# Interface changes in a minibinder against a thiol-disulfide isomerase/thioredoxin

The binder covers a mostly helical surface of its target, a thiol-disulfide isomerase/thioredoxin. Tryptophan, valine, proline and leucines make this patch partly nonpolar, while lysines, an arginine and an aspartate give it charge.

Target sequence: MKNLFLIAVLMMGITGLAQDELPSIELTTLEGSTVNLQNVGQEDGVTIVSLWATWCVPCLKELDAISEVYDDWQDETNVDLVAISIDDSRTVKRVKPLINGKSWDYTILLDTNNDVKRALGAATVPLTLLVKDGKIVYRHSGYSPGAENELYEKVQKFSK

Starting binder, 77 residues: SLREYVERRIEKLREYFKNDMELFEEFKKLFFKVYEKYKKYEDELEYEDILFLILTQAISNSKDDLDAEKMIRIIFQ

This is the structural model for those sequences.
Amino acid sequence: MKNLFLIAVLMMGITGLAQDELPSIELTTLEGSTVNLQNVGQEDGVTIVSLWATWCVPCLKELDAISEVYDDWQDETNVDLVAISIDDSRTVKRVKPLINGKSWDYTILLDTNNDVKRALGAATVPLTLLVKDGKIVYRHSGYSPGAENELYEKVQKFSK
Amino acid sequence: SLREYVERRIEKLREYFKNDMELFEEFKKLFFKVYEKYKKYEDELEYEDILFLILTQAISNSKDDLDAEKMIRIIFQ
Repeated sequence: MKNLFLIAVLMMGITGLAQDELPSIELTTLEGSTVNLQNVGQEDGVTIVSLWATWCVPCLKELDAISEVYDDWQDETNVDLVAISIDDSRTVKRVKPLINGKSWDYTILLDTNNDVKRALGAATVPLTLLVKDGKIVYRHSGYSPGAENELYEKVQKFSK
Repeated sequence: SLREYVERRIEKLREYFKNDMELFEEFKKLFFKVYEKYKKYEDELEYEDILFLILTQAISNSKDDLDAEKMIRIIFQ
């Protein structure tokens, strides 16, 4: 009994897999409605999930760069983008004014308690995921100018 | 007023740009272009929140490699 328990624990630890499904976490929209993260993906397409914050300049550069080509991406692949703010109670009041000033067409959700940040193991933002069929199929941390081109190659790959 | 507040605060960044006053003047134009987008929040947000939004957007929109962390520290000191 004790030896079998120890072996089972080691096997589970050795075979510990990366989490590839979106966790069940309740988020709010800018209007105050609730959306569960688990239901964010599309039935017939890839969803970009972007963790960002109002205080994250690289996040803003990434989302701005994508916004210039987003309509083309949607027309070609049916991709959508869900931008999840990790702004906490001190900074969440900045989110809606920023969105109004940017004219982004993304779905905006709020992770004010950082439950999503913690569950996805996001040490920093930006964190960019691709979700297909309820599974995380691509993950990238950080942003440098032009990185959205590699992201789109992945979007096209998983949109087939 | 919000305008007077942000005008005083942006001048603190003169020390950041001290070796390139042309770049500072260019950045101020971008900063006040963003100010026009956010001035309507004067009665809804604290001035510090509006300044933070303006500063981070202006840095994000700049073509130059600006040190956002340093600029934030300077403008809020």

The binder meets this surface mainly through helix 3, with support from helix 2, the intervening loop and helix 4. All structures and outcomes here are computed predictions, not laboratory measurements. Each round changes binder residues in the incumbent, the best design so far, which stays in place unless the variant outranks it.

## Round 1: alanine in place of Tyr38, tyrosine in place of Phe52

Tyr38 in helix 2 rests on target Pro97 and Leu98, and Phe52 in helix 3 on target Trp55 and Arg94. The changes probably leave predicted binding about as tight, and neither is kept. Ala38 loses steady contact, while Tyr52 retains both partners. The ring at 38 seems dispensable, although the two effects could offset each other.

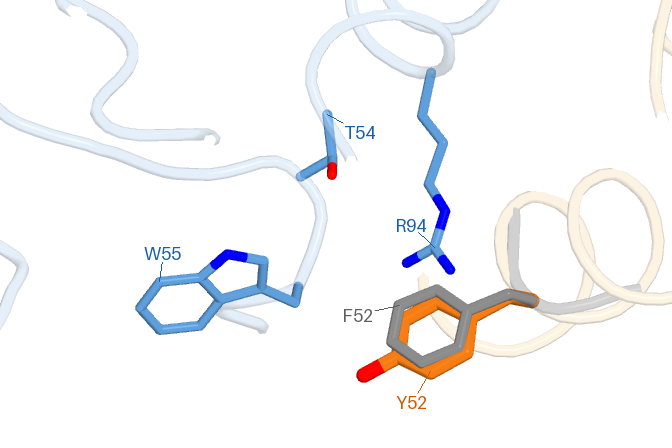
Tyrosine in place of Phe52 beside target Thr54, Trp55 and Arg94, with the old side chain gray, the new orange and the target blue. The close-ups each come from a single predicted structure, whose polar contacts are dashed; the text counts only contacts that most of the models share.

## Round 2: glutamate in place of Ser60, tryptophan in place of Asn61

In helix 3, Ser60 sits against target Leu60, and Asn61 grazes target Asp64 and Lys102. As a result of these changes, predicted affinity decreases. Glu60 lies near target Asp64 and Glu68, suggesting charge repulsion, and Trp61 finds no steady partner. Binder Tyr38, Leu53 and Thr56 also lose packing.

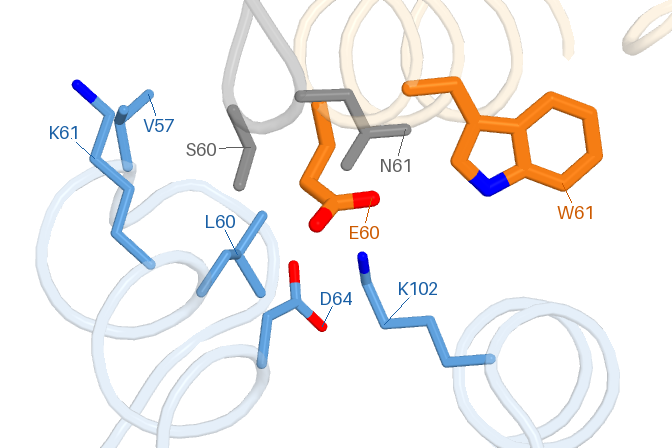
Glutamate in place of Ser60 and tryptophan in place of Asn61, with target Leu60, Asp64 and Lys102.

## Round 3: arginine in place of Tyr41, lysine in place of Leu45

Both original loop residues lie against target Pro97; Tyr41 also hydrogen-bonds to target Asn100, and Leu45 touches target Lys93. When evaluated, the pair severely hurts modelled binding. The binder cannot be placed reliably, so its new contacts are unknown. Lost packing and added positive charge near a basic surface are plausible causes.

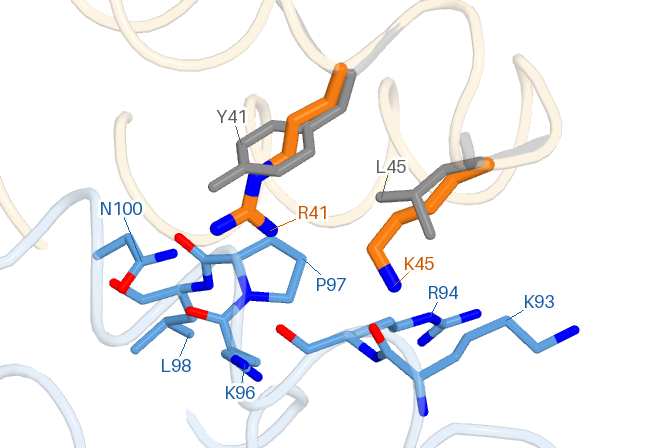
Arginine in place of Tyr41 and lysine in place of Leu45, overlaid on the incumbent's pose beside target Lys93, Pro97 and Asn100.

## Round 4: alanine in place of Asp49, leucine in place of Ala68

Asp49 in helix 3 forms a salt bridge with target Arg94, and Ala68 in helix 4 touches target Val57. Introducing these changes sharply decreases predicted affinity, and no dependable binding arrangement emerges. Alanine cannot form the bridge and leucine may be too bulky, so either could be responsible.

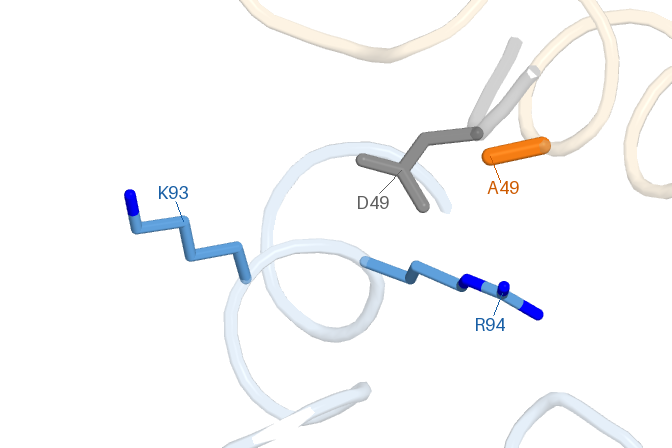
Alanine in place of Asp49, with target Lys93 and Arg94.

## Round 5: valine in place of Thr56, glutamate in place of Asn61

Thr56 in helix 3 rests on target Val57, while Asn61 only brushes target Asp64 and Lys102. The double mutation boosts predicted affinity and becomes the incumbent. Val56 lightly touches target Thr54, Val57 and Leu60, and Glu61 forms a salt bridge with target Lys102. The charge pair is a likely contributor, though valine may also suit its largely nonpolar surroundings.

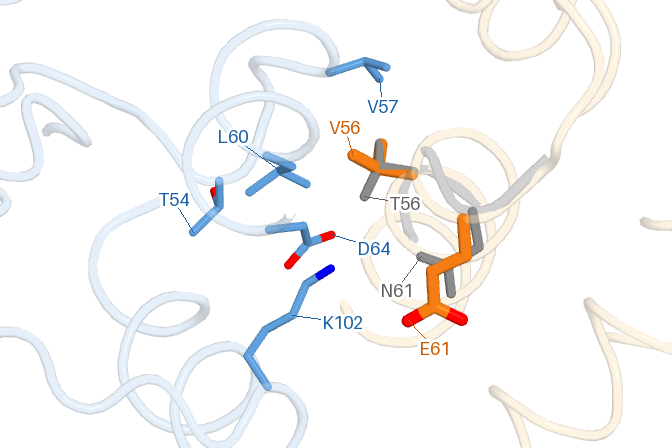
Valine in place of Thr56 and glutamate in place of Asn61, with target Val57, Leu60 and Lys102.

## Round 6: methionine in place of Lys37, tyrosine in place of Ser60

Lys37 in helix 2 skims target Gly101, and Ser60 contacts target Leu60. The prediction marks this variant as a far worse binder. Met37 settles against target Gly101, while Tyr60 meets target Asp64 and hydrogen-bonds to target Glu68. Contacts shift elsewhere, and Asp49 loses the incumbent's salt bridge to target Lys93. The large ring may force helix 3 to sit differently.

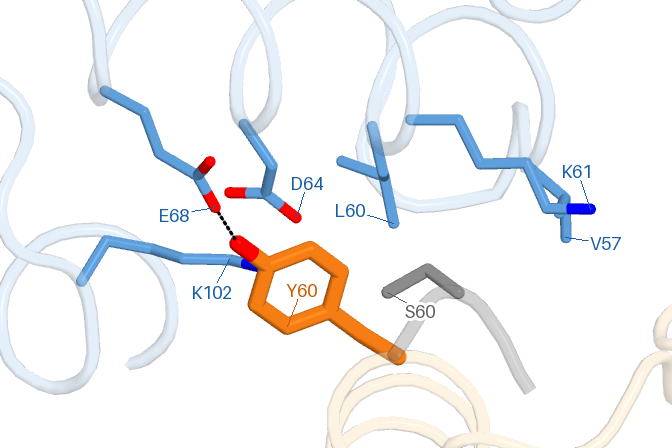
Tyrosine in place of Ser60, with target Leu60, Asp64 and Glu68.

## Round 7: alanine in place of Phe52, arginine in place of Leu53, serine in place of Ala68

Phe52 lies against target Trp55 and Arg94, and Leu53 against target Arg94 and Leu98. Ala68 touches target Val57 in the starting design. The changes are expected to leave the binder holding far less tightly. Its placement becomes uncertain, perhaps because aromatic packing disappears just as positive charge arrives beside target Arg94.

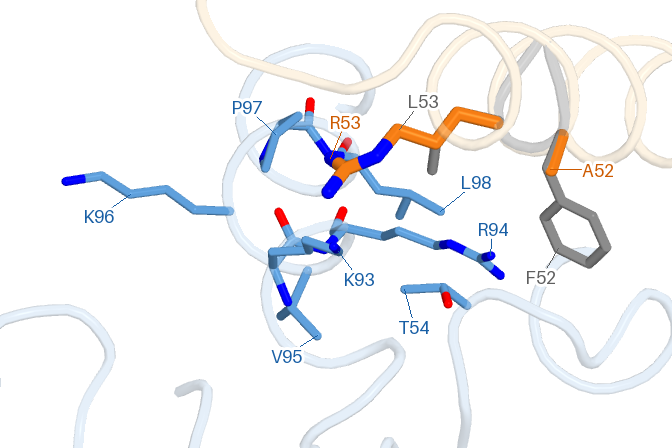
Alanine in place of Phe52 and arginine in place of Leu53, overlaid on the incumbent's pose beside target Thr54, Arg94 and Leu98.

## Round 8: aspartate in place of Ser60, glutamine in place of Glu61

Ser60 touches target Leu60, and Glu61 pairs with target Lys102. With these changes, computed affinity falls steeply. Asp60 takes over the salt bridge but lies near target Asp64, while Gln61 has no lasting contact. Binder Tyr41 loses its hydrogen bond and Leu45 its hold on target Pro97. An acid appears better placed at 61 than at 60.

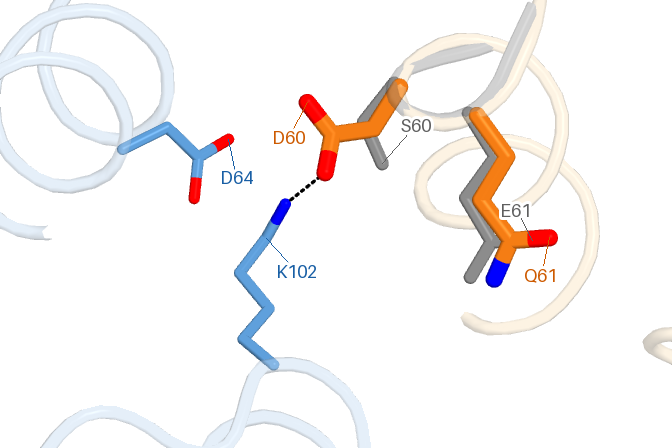
Aspartate in place of Ser60 and glutamine in place of Glu61 beside target Asp64 and Lys102, with the incumbent overlaid on the new pose.

## Round 9: lysine in place of Leu45, histidine in place of Phe52, asparagine in place of Glu61

Leu45 contacts target Lys93 and Pro97, Phe52 meets target Trp55 and Arg94, and Glu61 bridges to target Lys102. On evaluation, the combination hurts predicted binding. Lys45 and His52 keep their partners, adding hydrogen bonds to the target's Lys93 backbone and Arg94, respectively. Asn61 merely grazes target Asp64, and Gln57 leaves target Lys102. The lost salt bridge may outweigh the new bonds, although no change is isolated.

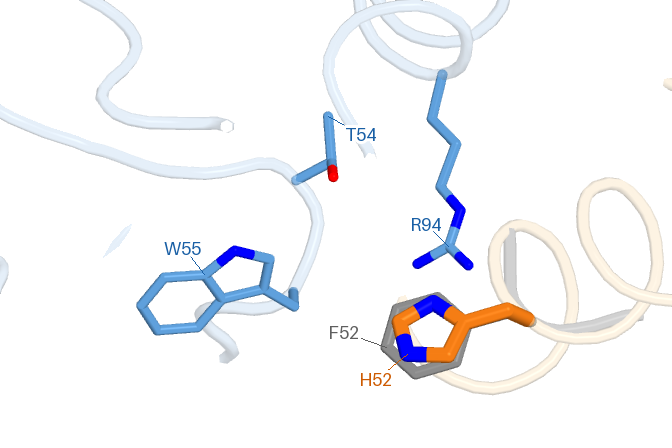
Histidine in place of Phe52, with target Thr54, Trp55 and Arg94.

## Round 10: tyrosine in place of both Asp49 and Ser60

Asp49 bridges to target Lys93 and Arg94, and Ser60 rests on target Leu60. Introducing both tyrosines greatly decreases predicted affinity, leaving no trustworthy model of the complex. Lost charge pairing and crowding at 60 are both plausible, echoing rounds 4 and 6.

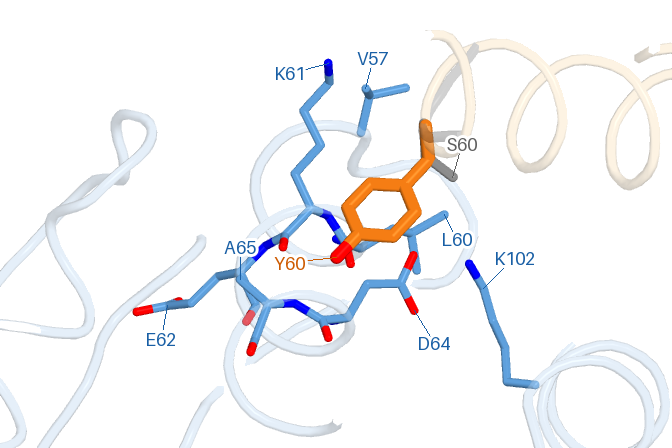
Tyrosine in place of Ser60, overlaid on the incumbent's pose beside target Leu60, Lys61 and Asp64.

## Round 11: glutamate in place of Asp49, alanine in place of Leu53

Asp49 pairs with target Lys93 and Arg94; one helical turn away, Leu53 covers target Arg94 and Leu98. The double mutation severely compromises computed affinity, and the binder's position is unresolved. Keeping a negative charge at 49 is apparently not enough: glutamate's extra length may misplace it, or alanine may leave a gap.

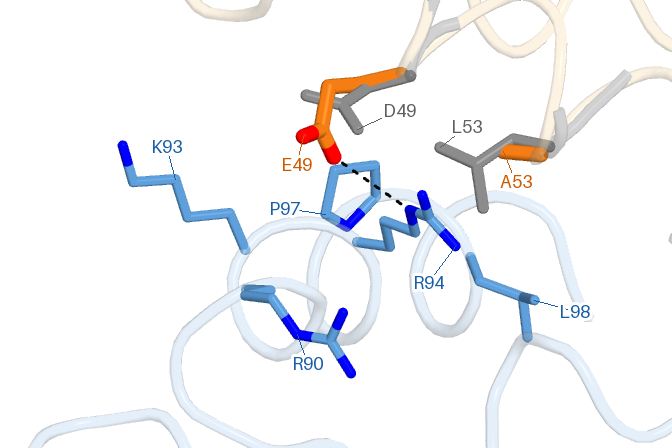
Glutamate in place of Asp49 and alanine in place of Leu53, with target Lys93, Arg94 and Leu98.

## Round 12: arginine in place of Leu53, histidine in place of Gln57

Along helix 3, Leu53 touches target Arg94 and Leu98, and Gln57 lies against target Lys102. This variant is predicted to be a much poorer binder. No reliable contacts can be read, but repulsion between Arg53 and target Arg94 would fit both this result and round 7.

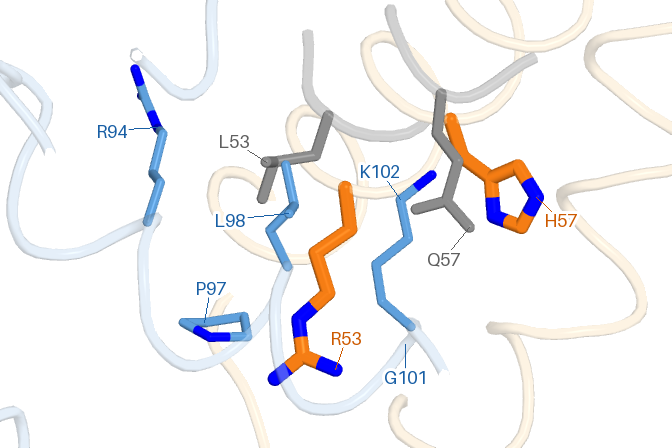
Arginine in place of Leu53 and histidine in place of Gln57, with target Arg94, Leu98 and Lys102.

## Round 13: valine in place of Leu45, asparagine in place of Gln57

Leu45 reaches target Lys93 and Pro97, and Gln57 reaches target Lys102. Shortening both is expected to leave the binder bound less tightly. Val45 only brushes target Lys93. Asn57 hydrogen-bonds to target Lys102, but Glu61 loses its salt bridge there. Added contacts from binder Tyr38 and Tyr41 seemingly fail to compensate.

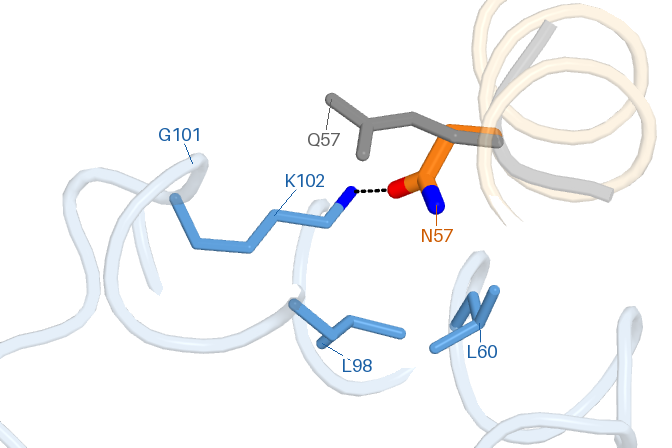
Asparagine in place of Gln57, with target Leu98, Gly101 and Lys102.

## Round 14: leucine in place of Tyr41, glycine in place of Leu53

Tyr41 engages target Pro97 and Asn100, and Leu53 target Arg94 and Leu98. As a result of the changes, predicted affinity drops sharply, with no convincing placement of the binder. Leucine cannot supply tyrosine's hydrogen bond, while glycine removes packing and may destabilize helix 3.

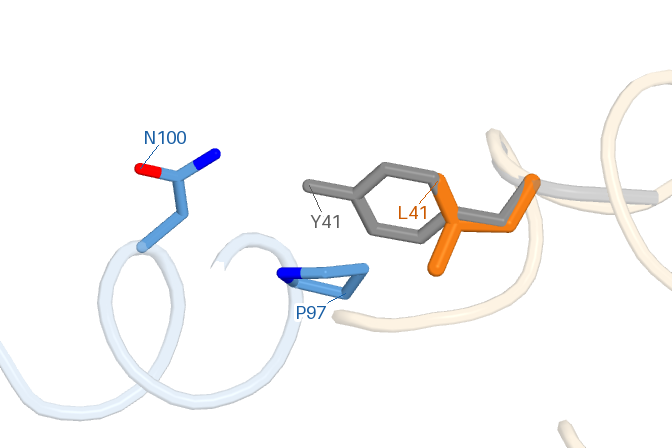
Leucine in place of Tyr41, overlaid on the incumbent's pose beside target Pro97 and Asn100.

## Round 15: glutamate in place of Lys37, glutamine in place of Leu53

Lys37 skims target Gly101, and Leu53 rests on target Arg94 and Leu98. When evaluated, the pair helps modelled binding, and the variant becomes the incumbent. Glu37 sits against target Gly101. Gln53 lies along target Thr54 and Arg94, hydrogen-bonding to the threonine's backbone and to the arginine, while Gln57 shifts from target Lys102 to Leu98. The Gln53 amide plausibly satisfies polar groups that leucine cannot, though Glu37 may contribute.

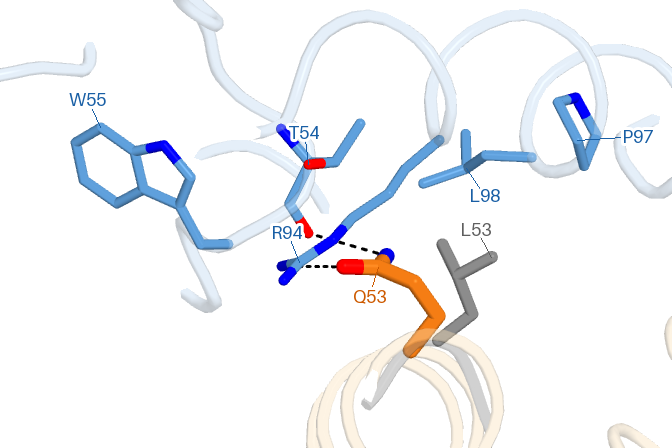
Glutamine in place of Leu53, with target Thr54, Arg94 and Leu98.

## Round 16: leucine in place of Gln53, threonine in place of Val56

Gln53 hydrogen-bonds to target Thr54 and Arg94, and Val56 now nestles against target Trp55 and Val57. Reintroducing the starting residues decreases predicted affinity. Leu53 returns to target Arg94 and Leu98 without hydrogen bonds, and Thr56 retains only target Val57. Both losses may matter, and the retained Glu37 does not make up for them.

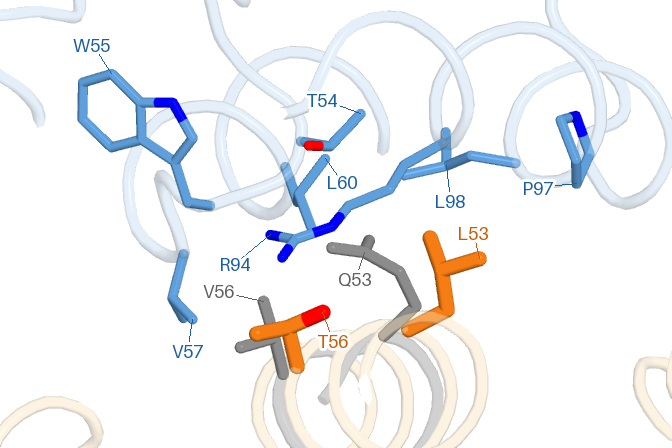
Leucine in place of Gln53 and threonine in place of Val56, with target Thr54, Trp55, Val57 and Arg94.

## Round 17: lysine in place of Glu37, isoleucine in place of Gln53

Glu37 contacts target Gly101, and Gln53 links target Thr54 and Arg94. The double mutation compromises predicted affinity. Lys37 makes only glancing contact with target Gly101, and Ile53 lies on target Arg94 and Leu98, as leucine does. The missing hydrogen bonds at 53 again offer a likely explanation.

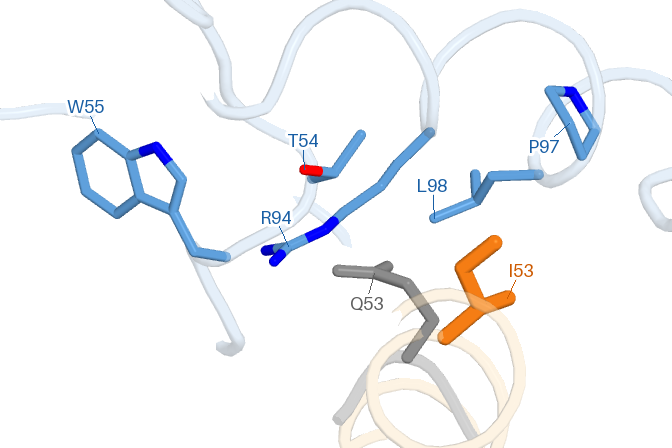
Isoleucine in place of Gln53, with target Thr54, Arg94 and Leu98.

## Round 18: leucine in place of Ile10, lysine in place of Glu37, asparagine in place of Lys40

Glu37 touches target Gly101, whereas Ile10 in helix 1 and Lys40 in the loop have no steady target partner. The prediction marks this variant as a better binder, and it becomes the incumbent. Lys37 now lies against target Gly101 and hydrogen-bonds to its backbone. Leu10 and Asn40 make no lasting target contact, and Gln53 loses its hydrogen bond to target Arg94. The contacts do not fully explain the gain, but it suggests that Lys37 is not the main liability in round 17.

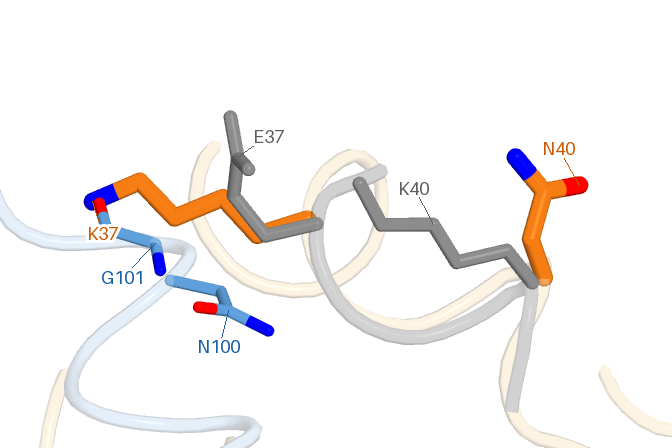
Lysine in place of Glu37 and asparagine in place of Lys40, with target Asn100 and Gly101.

## Round 19: threonine in place of Tyr38, tyrosine in place of Phe52, lysine in place of Val56

Tyr38 rests on target Pro97, Phe52 on target Trp55, and Val56 on target Trp55 and Val57. The changes are predicted to leave binding far weaker, with no dependable geometry. Since round 1 tolerates Tyr52 and a small residue at 38, a charged Lys56 against nonpolar side chains is the leading suspect.

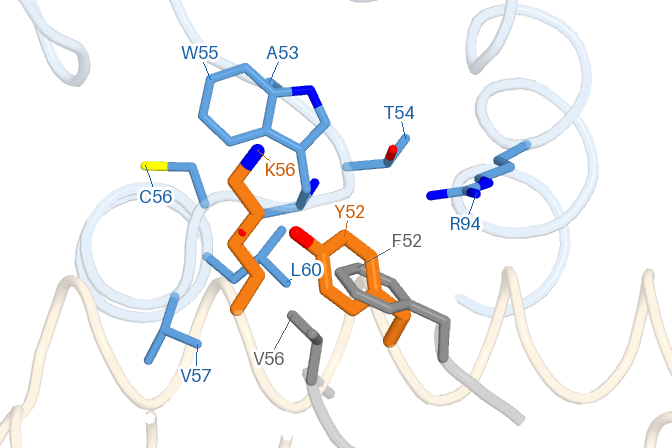
Lysine in place of Val56 and tyrosine in place of Phe52, overlaid on the incumbent's pose beside target Trp55, Val57 and Leu60.

## The resulting design and what the target favors

The best design comes from round 18 and is predicted to bind far better than the start, with a confidently modelled interface. It differs from the start by carrying Leu10, Asn40, Gln53, Val56 and Glu61.

Final sequence: SLREYVERRLEKLREYFKNDMELFEEFKKLFFKVYEKYKNYEDELEYEDILFQILVQAISESKDDLDAEKMIRIIFQ

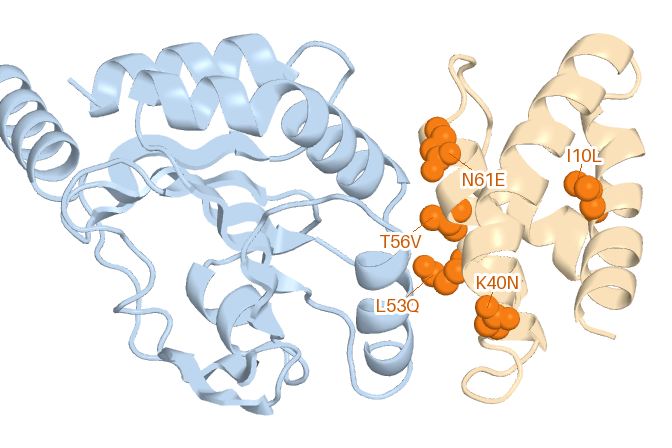
The whole final complex, with the target pale blue, the binder pale orange and side chains that differ from the start as orange spheres.

Because every round combines changes, preferences at single positions remain inferences. The predictions favor an interface carried by helix 3, with an acid toward each end: Asp49 for target Lys93 and Arg94, and Glu61 for target Lys102. Between them, they favor an aromatic ring at 52 against target Trp55, glutamine at 53 to reach the backbone of target Thr54, and compact, nonpolar valine at 56. Binder Gln57, Ile59 and the small Ser60 complete this face against target Leu98, Val57 and Leu60, respectively.

Outside that helix, the favored design covers target Pro97 with Tyr41 and Leu45, while Tyr41 hydrogen-bonds to target Asn100 and Lys37 to the backbone of target Gly101. Binder positions 37 and 38 appear more forgiving.

The predictions disfavor acidic or bulky residues at binder position 60, near target Asp64, and positive charge at 41, 45, 53 or 56. They also argue against shrinking the side chain at 53 or giving up the salt bridges at either end of helix 3.